Mutational analysis of a minibinder against African swine fever virus protein MGF 100-1R

Target, MGF 100-1R: MVRLFHNPIKCLFYRGSRKTREKKLRKSLKKLNFYHPPGDCCQIYRLLENVPGGTYFITENMTNELIMIVKDSVDKKIKSVKLNFYGSYIKIHQHYYINIYMYLMRYTQIYKYPLICFNKYSYCNS

Starting binder, 66 residues: DFVDRLLPMFTEQNLKDMERNIDDLGDPDSPFLRRFIRLLREAKRNPSRRRRFRRFLRRLWRRFFQ

The two are predicted to dock like this:
């Protein structure tokens, strides 16, 4: 599948500039229950060692780019994709998504295993 | 099968977060997304509603993924 959106004409009726919409989208993603602020990568990898395959979350890399992390359910390796933005759309590789949940839906449709949200409260308790 | 994988991926907290995002962003696809949320909630609560949700998913898929 080459593209999910071919026609940007829907954007003609958006209010505000493209950059303003990108800023709003970035802020909204940081409010999600599965957004984790950047931290020590060794701590993150230790936490991910014990989660089930299909576990996912969003964080920022060293250059403050938003990325999605998934523990692959088949090979159990940690995979990442960069989240790029174009207005209110999320661009991942060569596809555009109207929100992160559309990407999650496509992901599970392609790879055939369920995804499990790694929410902020999963590892904080004692 | 796809519906069975999808329903647990969306907790009530995820749906509330999605509704907040729709309100914040004002996307022109907001009516489709609100209907998605409503039908997904119905399908989680009542298994007899899953057929309706599956039909809606086919429409949504054709619109956004083909």
């Amino acid at each position: 599948m080459v593209r999910l959106f071919h026609n940007p004409i829907k954007c003609l009726f958006y209010r505000g500039s493209r950059k303003t919409r990108e800023k709003k989208l970035r802020k909204s993603l940081k409010k999600l229950n599965f957004y984790h602020p950047p931290g020590d990568c060794c701590q993150i990898y230790r936490l991910l060692e014990n989660v089930p395959g299909g576990t996912y979350f969003i964080t920022e890399n060293m250059t403050n780019e938003l990325i999605m992390i998934v523990k692959d359910s088949v090979d159990k390796k940690i995979k990442s994709v960069k989240l790029n933005f174009y207005g209110s759309y999320i661009k991942i590789h060569q596809h555009y998504y109207i929100n992160i949940y559309m990407y999650l839906m496509r992901y599970t449709q392609i790879y055939k295993y369920p995804l499990i949200c790694f929410n902020k409260y999963s590892y904080c308790n004692s | 099968d796809f519906v069975d994988r999808l329903l647990p991926m969306f907790t009530e907290q995820n749906l509330k977060d999605m509704e907040r995002n729709i309100d914040d962003l004002g996307d022109p696809d907001s009516p489709f997304l609100r209907r998605f949320i409503r039908l997904l909630r119905e399908a989680k609560r009542n298994p007899s509603r899953r057929r309706r949700f599956r039909r809606f998913l086919r429409r949504l898929w054709r619109r956004f993924f083909q």

The site centered on a target helix bearing Y101, M102, L104, M105, R106, T108 and Q109, which the four-helix binder covered mainly with nonpolar side chains. Binder helix 1 also reached the target loop from K112 to L115, while helix 2 lay against target K24, L25 and K31 to N33. All structures and binding outcomes described here came from computation, and none was measured. Mutations always refer to the binder.

1. M18F was computed to be highly favorable relative to the starting design and became the running best. The methionine in helix 2 had packed against target Y101; the phenylalanine kept that contact and added a backbone hydrogen bond to it. Binder N21 also came against the tyrosine, although binder R5 lost a hydrogen bond to target T108. A rigid aromatic ring probably seated helix 2 better than the flexible methionine had.

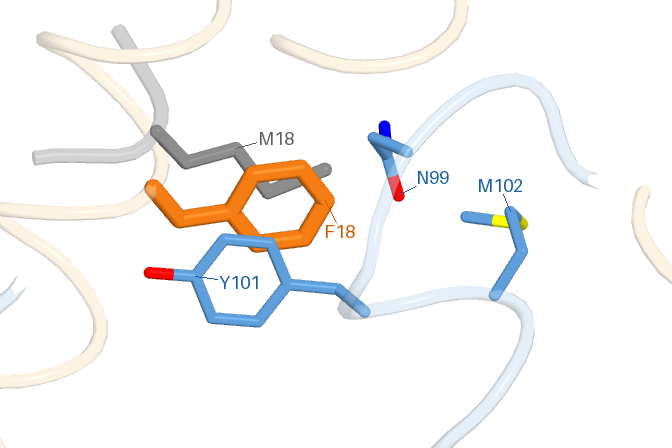
M18F beside target N99, Y101 and M102, with the old side chain in gray, the new one in orange and target residues in blue. These views use one predicted model apiece and draw its polar contacts as dashes; the text goes by what most predictions agree on, which may be fewer bonds.

2. F2W+R5G made the modelled interaction much weaker and was discarded. In helix 1, F2 had rested on target T108 and Q109, while R5 had hydrogen-bonded to the backbone of target T108 and lain along K112, Y113 and P114. The mutant could not be placed reliably. Crowding by tryptophan, loss of the arginine contacts or loosening of the helix by glycine could each have contributed.

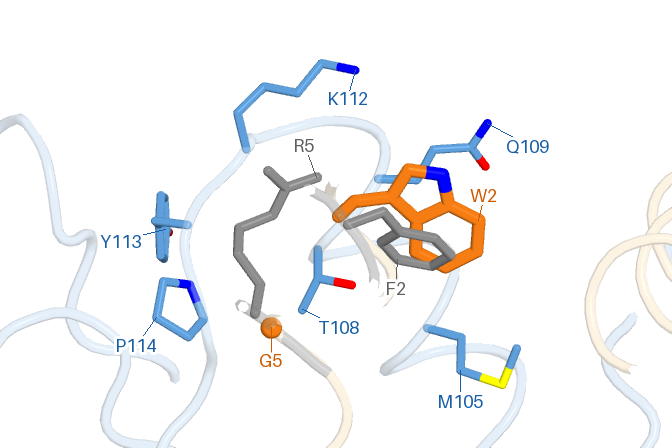
F2W+R5G with target T108, Q109, K112, Y113 and P114.

3. P8R strengthened the modelled interaction and was carried forward. The proline in helix 1 had made no consistent target contact, whereas arginine lay against target P114, and binder R5 regained its hydrogen bond to target T108. The gain may have come from the added packing, from removing a residue that disfavors helices, or from both.

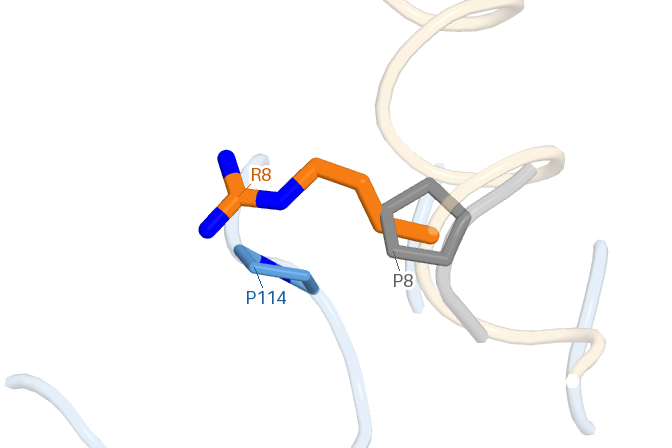
P8R with target P114.

4. M9E+L25K was computed to be highly unfavorable and was not kept. Binder M9 had sat among target L104, M105, T108 and L115, and binder L25 against target K24, L25 and S28. No dependable arrangement of the complex emerged. Burying glutamate in a nonpolar patch would be costly, and the new lysine might have repelled target K24, but the two effects were not separated.

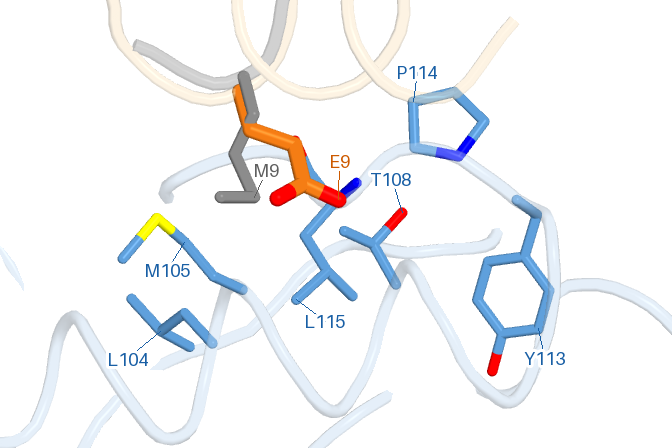
M9E, with the mutant overlaid on the earlier design's pose, near target L104, M105, T108 and L115.

5. N21L+L25F was computed to be favorable and became the running best. At position 21 in helix 2, leucine gave up the asparagine's hydrogen bond to target S28 but stayed against Y101. Binder F25 retained contact with target K24, L25 and S28 and also reached S88. Elsewhere, binder N14 met target Y101, while F18 lost its backbone hydrogen bond to that residue. Greater nonpolar coverage plausibly outweighed the lost bonds, though neither mutation was tested alone.

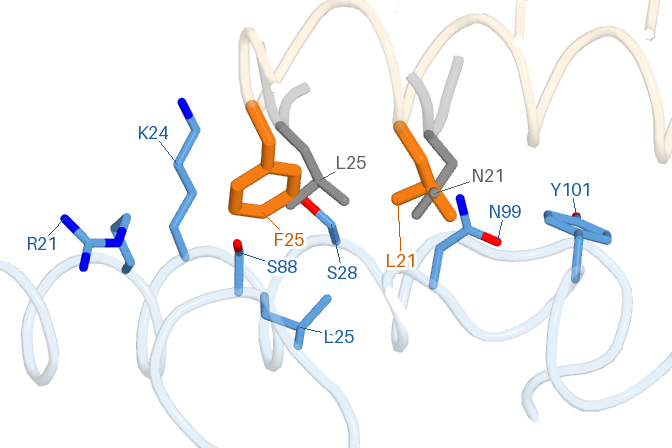
N21L+L25F with target K24, L25, S28, S88 and Y101.

6. With L60D, the modelled interaction got weaker, and leucine was retained. This helix 4 residue had packed against target M102, whereas aspartate found no lasting partner. Binder W61 also lost contact with target R106. A short, charged side chain was presumably a poor match for the nonpolar methionine.

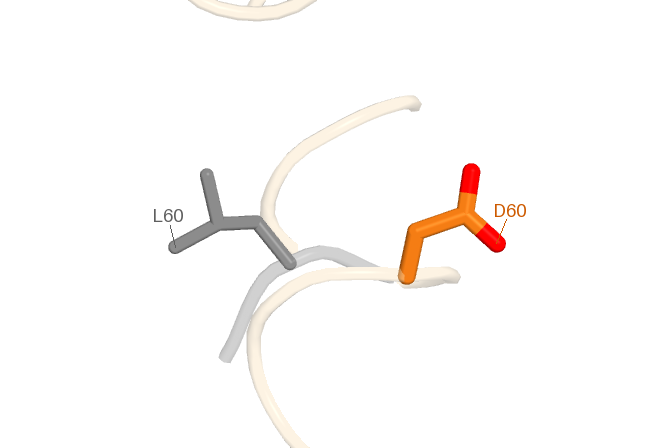
L60D, with the old binder overlaid on the new pose and no target residue near enough to be drawn.

7. R20A+F25L left the modelled interaction essentially unchanged and was not adopted. Binder R20 had only grazed target S28, K31 and L32, so alanine removed little. Leucine at 25 kept target K24 and L25 but lost S28 and S88, while binder D24 gained a salt bridge to target K31. Either the ring at 25 mattered little or new contacts made up for its loss.

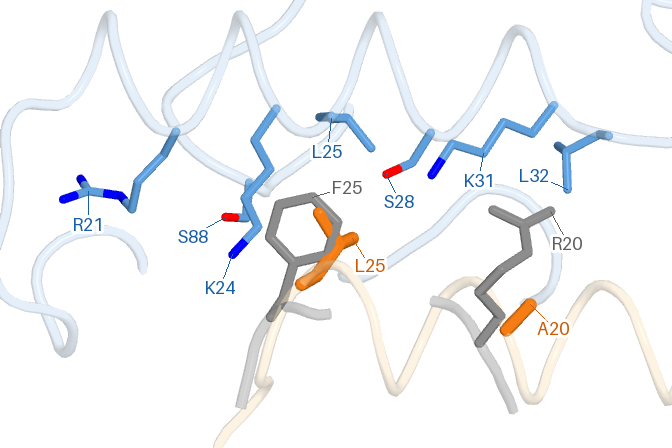
R20A+F25L with target K24, L25, S28, K31, L32 and S88.

8. D17E was computed to be about neutral, and the running best stood. Both acids in helix 2 touched target L32 and hydrogen-bonded to the backbone of N33. The longer glutamate also packed against target N33 and exchanged packing on Y101 for a hydrogen bond, apparently an even trade.

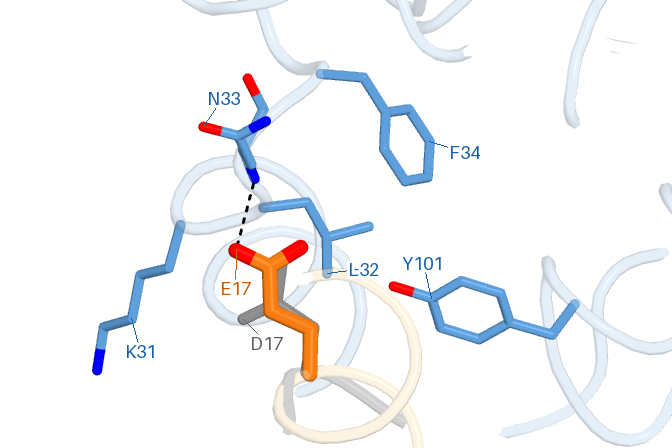
D17E with target L32, N33 and Y101.

9. D29E made no appreciable difference to the modelled interaction and was set aside. Aspartate in helix 3 had no persistent target contact, while glutamate reached target I98. The extra methylene preserved the charge and probably buried too little surface to matter.

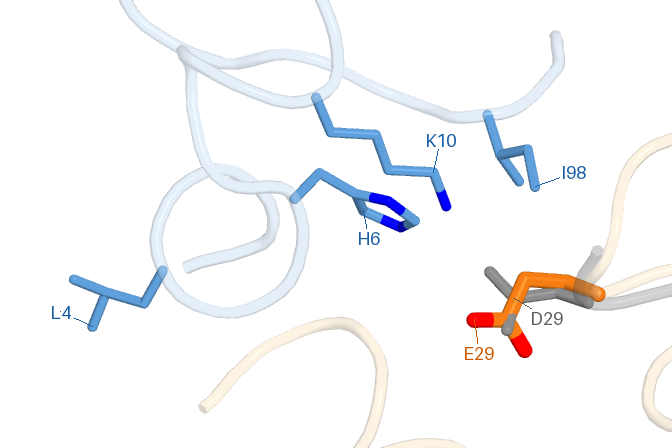
D29E with target L4, H6, K10 and I98.

10. L60K was computed to be unfavorable and was dropped. As with aspartate, the contact with target M102 disappeared, and binder W61 parted from target R106. Binder F65 also left target Y97. Because both charges were detrimental, the likelier cause was the loss of leucine's nonpolar packing.

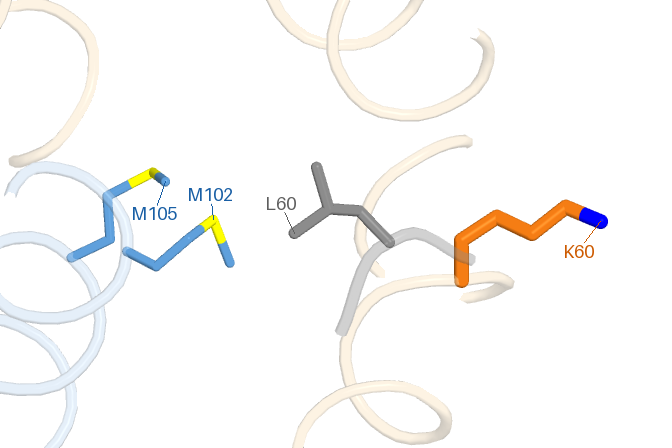
L60K with target M102 and M105.

11. F64Q weakened the modelled interaction and was not kept. Like the phenylalanine in helix 4, glutamine touched target M102, and it added a hydrogen bond to the backbone of target Y96. Binder W61 gained another to target Q109. These contacts did not explain the decline, although a polar amide may have cost more to remove from water than its bond repaid.

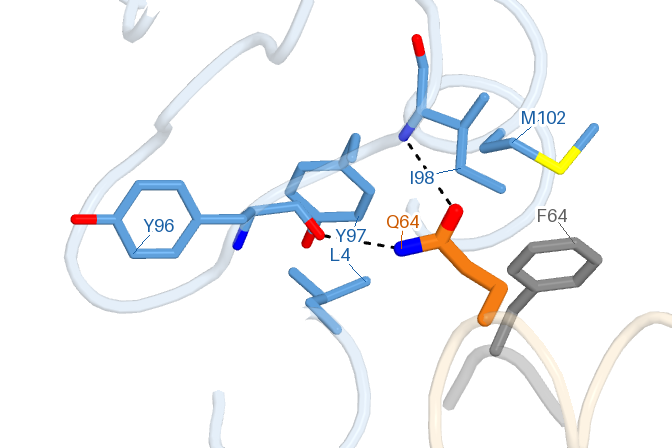
F64Q with target Y96, Y97, I98 and M102.

12. F10K was computed to be highly unfavorable and was rejected. From the loop between binder helices 1 and 2, phenylalanine had covered target Y101 and M105. With lysine, no reliable binding pose was found. This single mutation suggested that the center of the site needed a large nonpolar partner, or at least could not accommodate a buried positive charge.

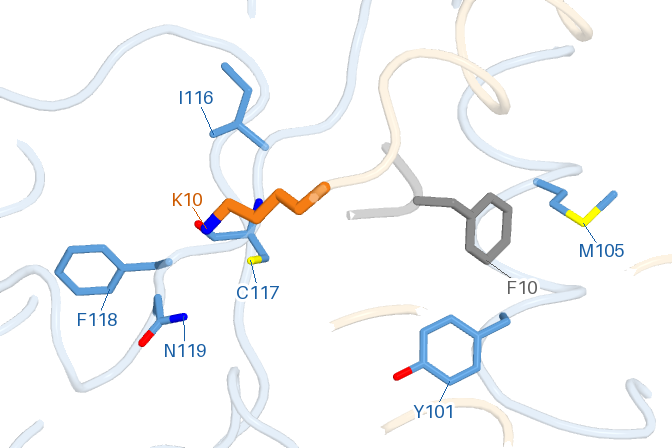
F10K, with the mutant overlaid on the earlier design's pose, near target Y101, M105 and C117.

13. The modelled interaction got much weaker with F18V+L33V, and neither mutation was retained. Binder V18 still touched target Y101 but lost the ring's contact with N99. In helix 3, position 33 only brushed target I98, N99 and M102 before and after. Valine is smaller and β-branched, so either mutation might have loosened packing or destabilized its helix; the modest contact changes did not account for so large a loss.

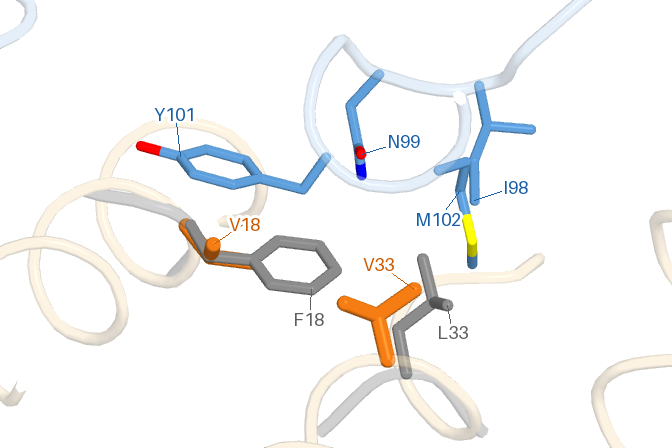
F18V+L33V with target I98, N99, Y101 and M102.

14. D17E+F25Q was computed to be roughly neutral and was not carried forward. Binder E17 preserved the hydrogen bond to the backbone of target N33. Binder Q25 left target K24, L25 and S28 but hydrogen-bonded to S88 and to the backbones of S88 and I98, while binder D27 formed a salt bridge with target K10. Polar contacts therefore seemed able to replace aromatic packing here.

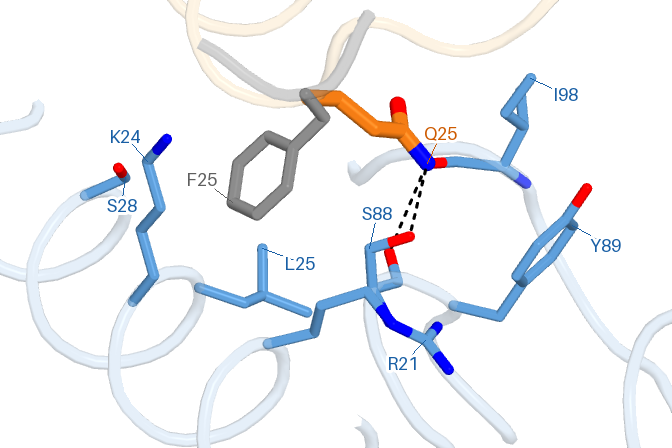
F25Q with target K24, L25, S28, S88 and I98.

15. After D24T, the modelled interaction was about as strong as before, and aspartate stayed. Both residues in helix 2 made a backbone hydrogen bond to target K24, and threonine also leaned against that lysine. A main-chain bond needs no particular side chain, which may explain the tolerance.

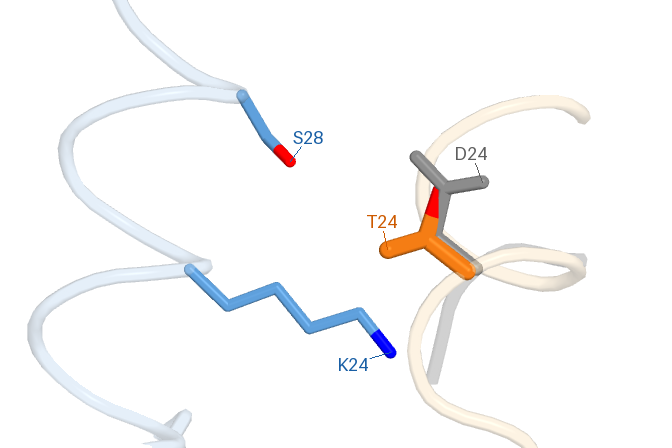
D24T with target K24 and S28.

16. R20A+D24E had little computed effect and did not replace the running best. Alanine again removed only glancing contacts. Binder E24 kept the backbone bond to target K24, packed against it and hydrogen-bonded to target S28. These gains may have been offset by the loss of the bond between binder D17 and the backbone of target N33.

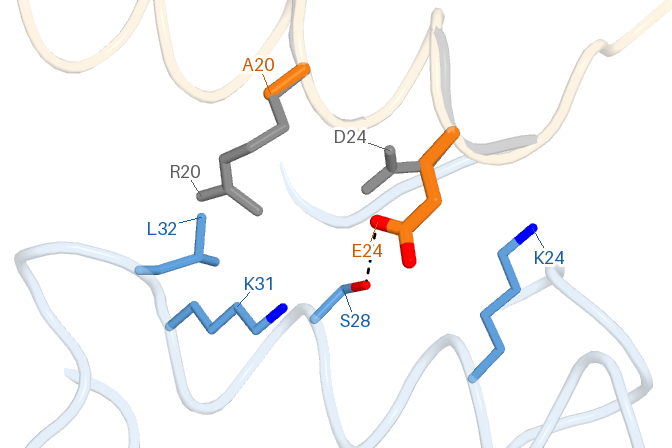
R20A+D24E with target K24, S28, K31 and L32.

17. L6Y+R63Y was computed to be unfavorable and was discarded. In helix 1, L6 had rested on target M105; tyrosine also bonded to that residue's backbone and spread onto T108 and Q109. However, target T108 lost its packing with binder F2 and a hydrogen bond from binder R5. Position 63 in helix 4 merely skimmed the target, at V2 before and K10 after. The bulkier Y6 may have displaced its neighbors, but an effect of R63Y could not be excluded.

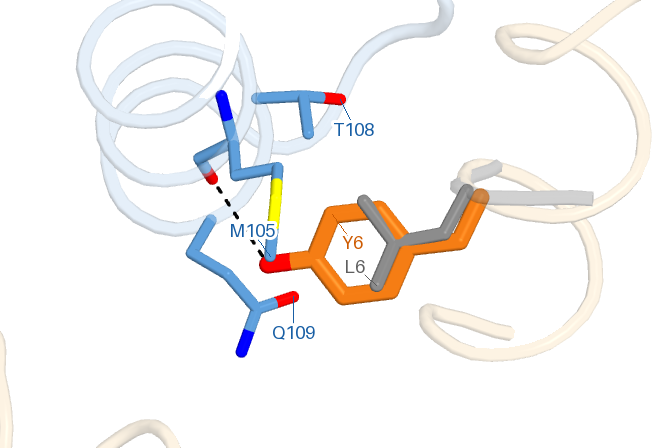
L6Y with target M105, T108 and Q109.

18. R20W+D24Y made the modelled interaction far weaker and was rejected. Binder R20 had lain loosely beside target S28, K31 and L32, and D24 had made a backbone bond to target K24. The mutant gave no trustworthy pose. Since smaller replacements had been tolerated at both positions, two bulky rings a helical turn apart may have obstructed the approach of helix 2.

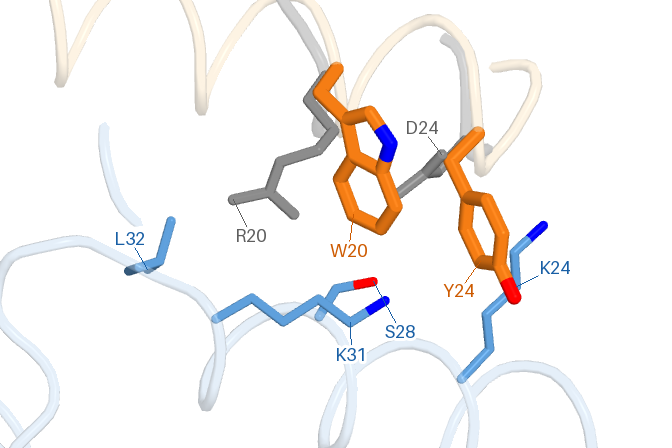
R20W+D24Y, with the mutant overlaid on the earlier design's pose, near target K24, S28, K31 and L32.

The best design overall carried P8R+M18F+N21L+L25F. Its interface was predicted with confidence, and its modelled interaction was much stronger than that of the starting binder.

Final binder: DFVDRLLRMFTEQNLKDFERLIDDFGDPDSPFLRRFIRLLREAKRNPSRRRRFRRFLRRLWRRFFQ

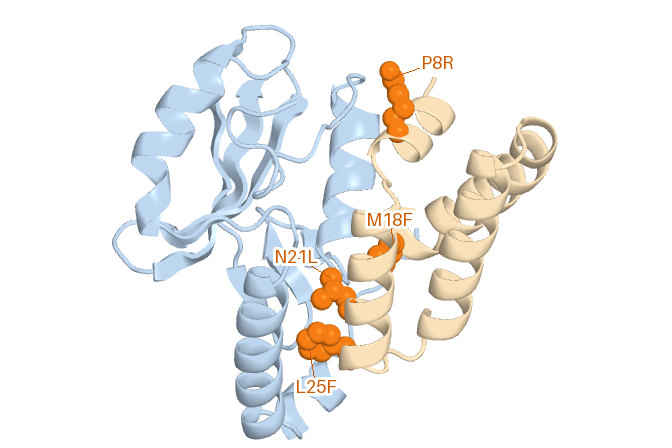
The whole final complex, with the target in pale blue, the binder in pale orange and side chains that differ from the start as orange spheres.

Taken together, the predictions favored nonpolar coverage of target Y101, M102 and M105. The clearest support was for phenylalanine at binder positions 10, 18 and 64 and leucine at 60. Binder F2, L6, M9, L21, F36, W61 and F65 completed the hydrophobic face against this target helix, although their individual contributions were not isolated. Beside target P114, arginine was preferred to proline at binder position 8, with R5 lying along the same target loop.

Parts of binder helix 2 were more permissive: position 17 accepted either acid, 24 accepted threonine or glutamate, and, within paired mutations, 20 accepted alanine and 25 leucine or glutamine. The predictions disfavored lysine at 10, either charge at 60 and glutamine at 64. They also disfavored the pairs that put charges at 9 and 25, valines at 18 and 33, tryptophan and glycine at 2 and 5, or bulky aromatics at 6 and 63 or at 20 and 24. Near the central target helix, they favored preserving close nonpolar packing over adding hydrogen bonds at its expense.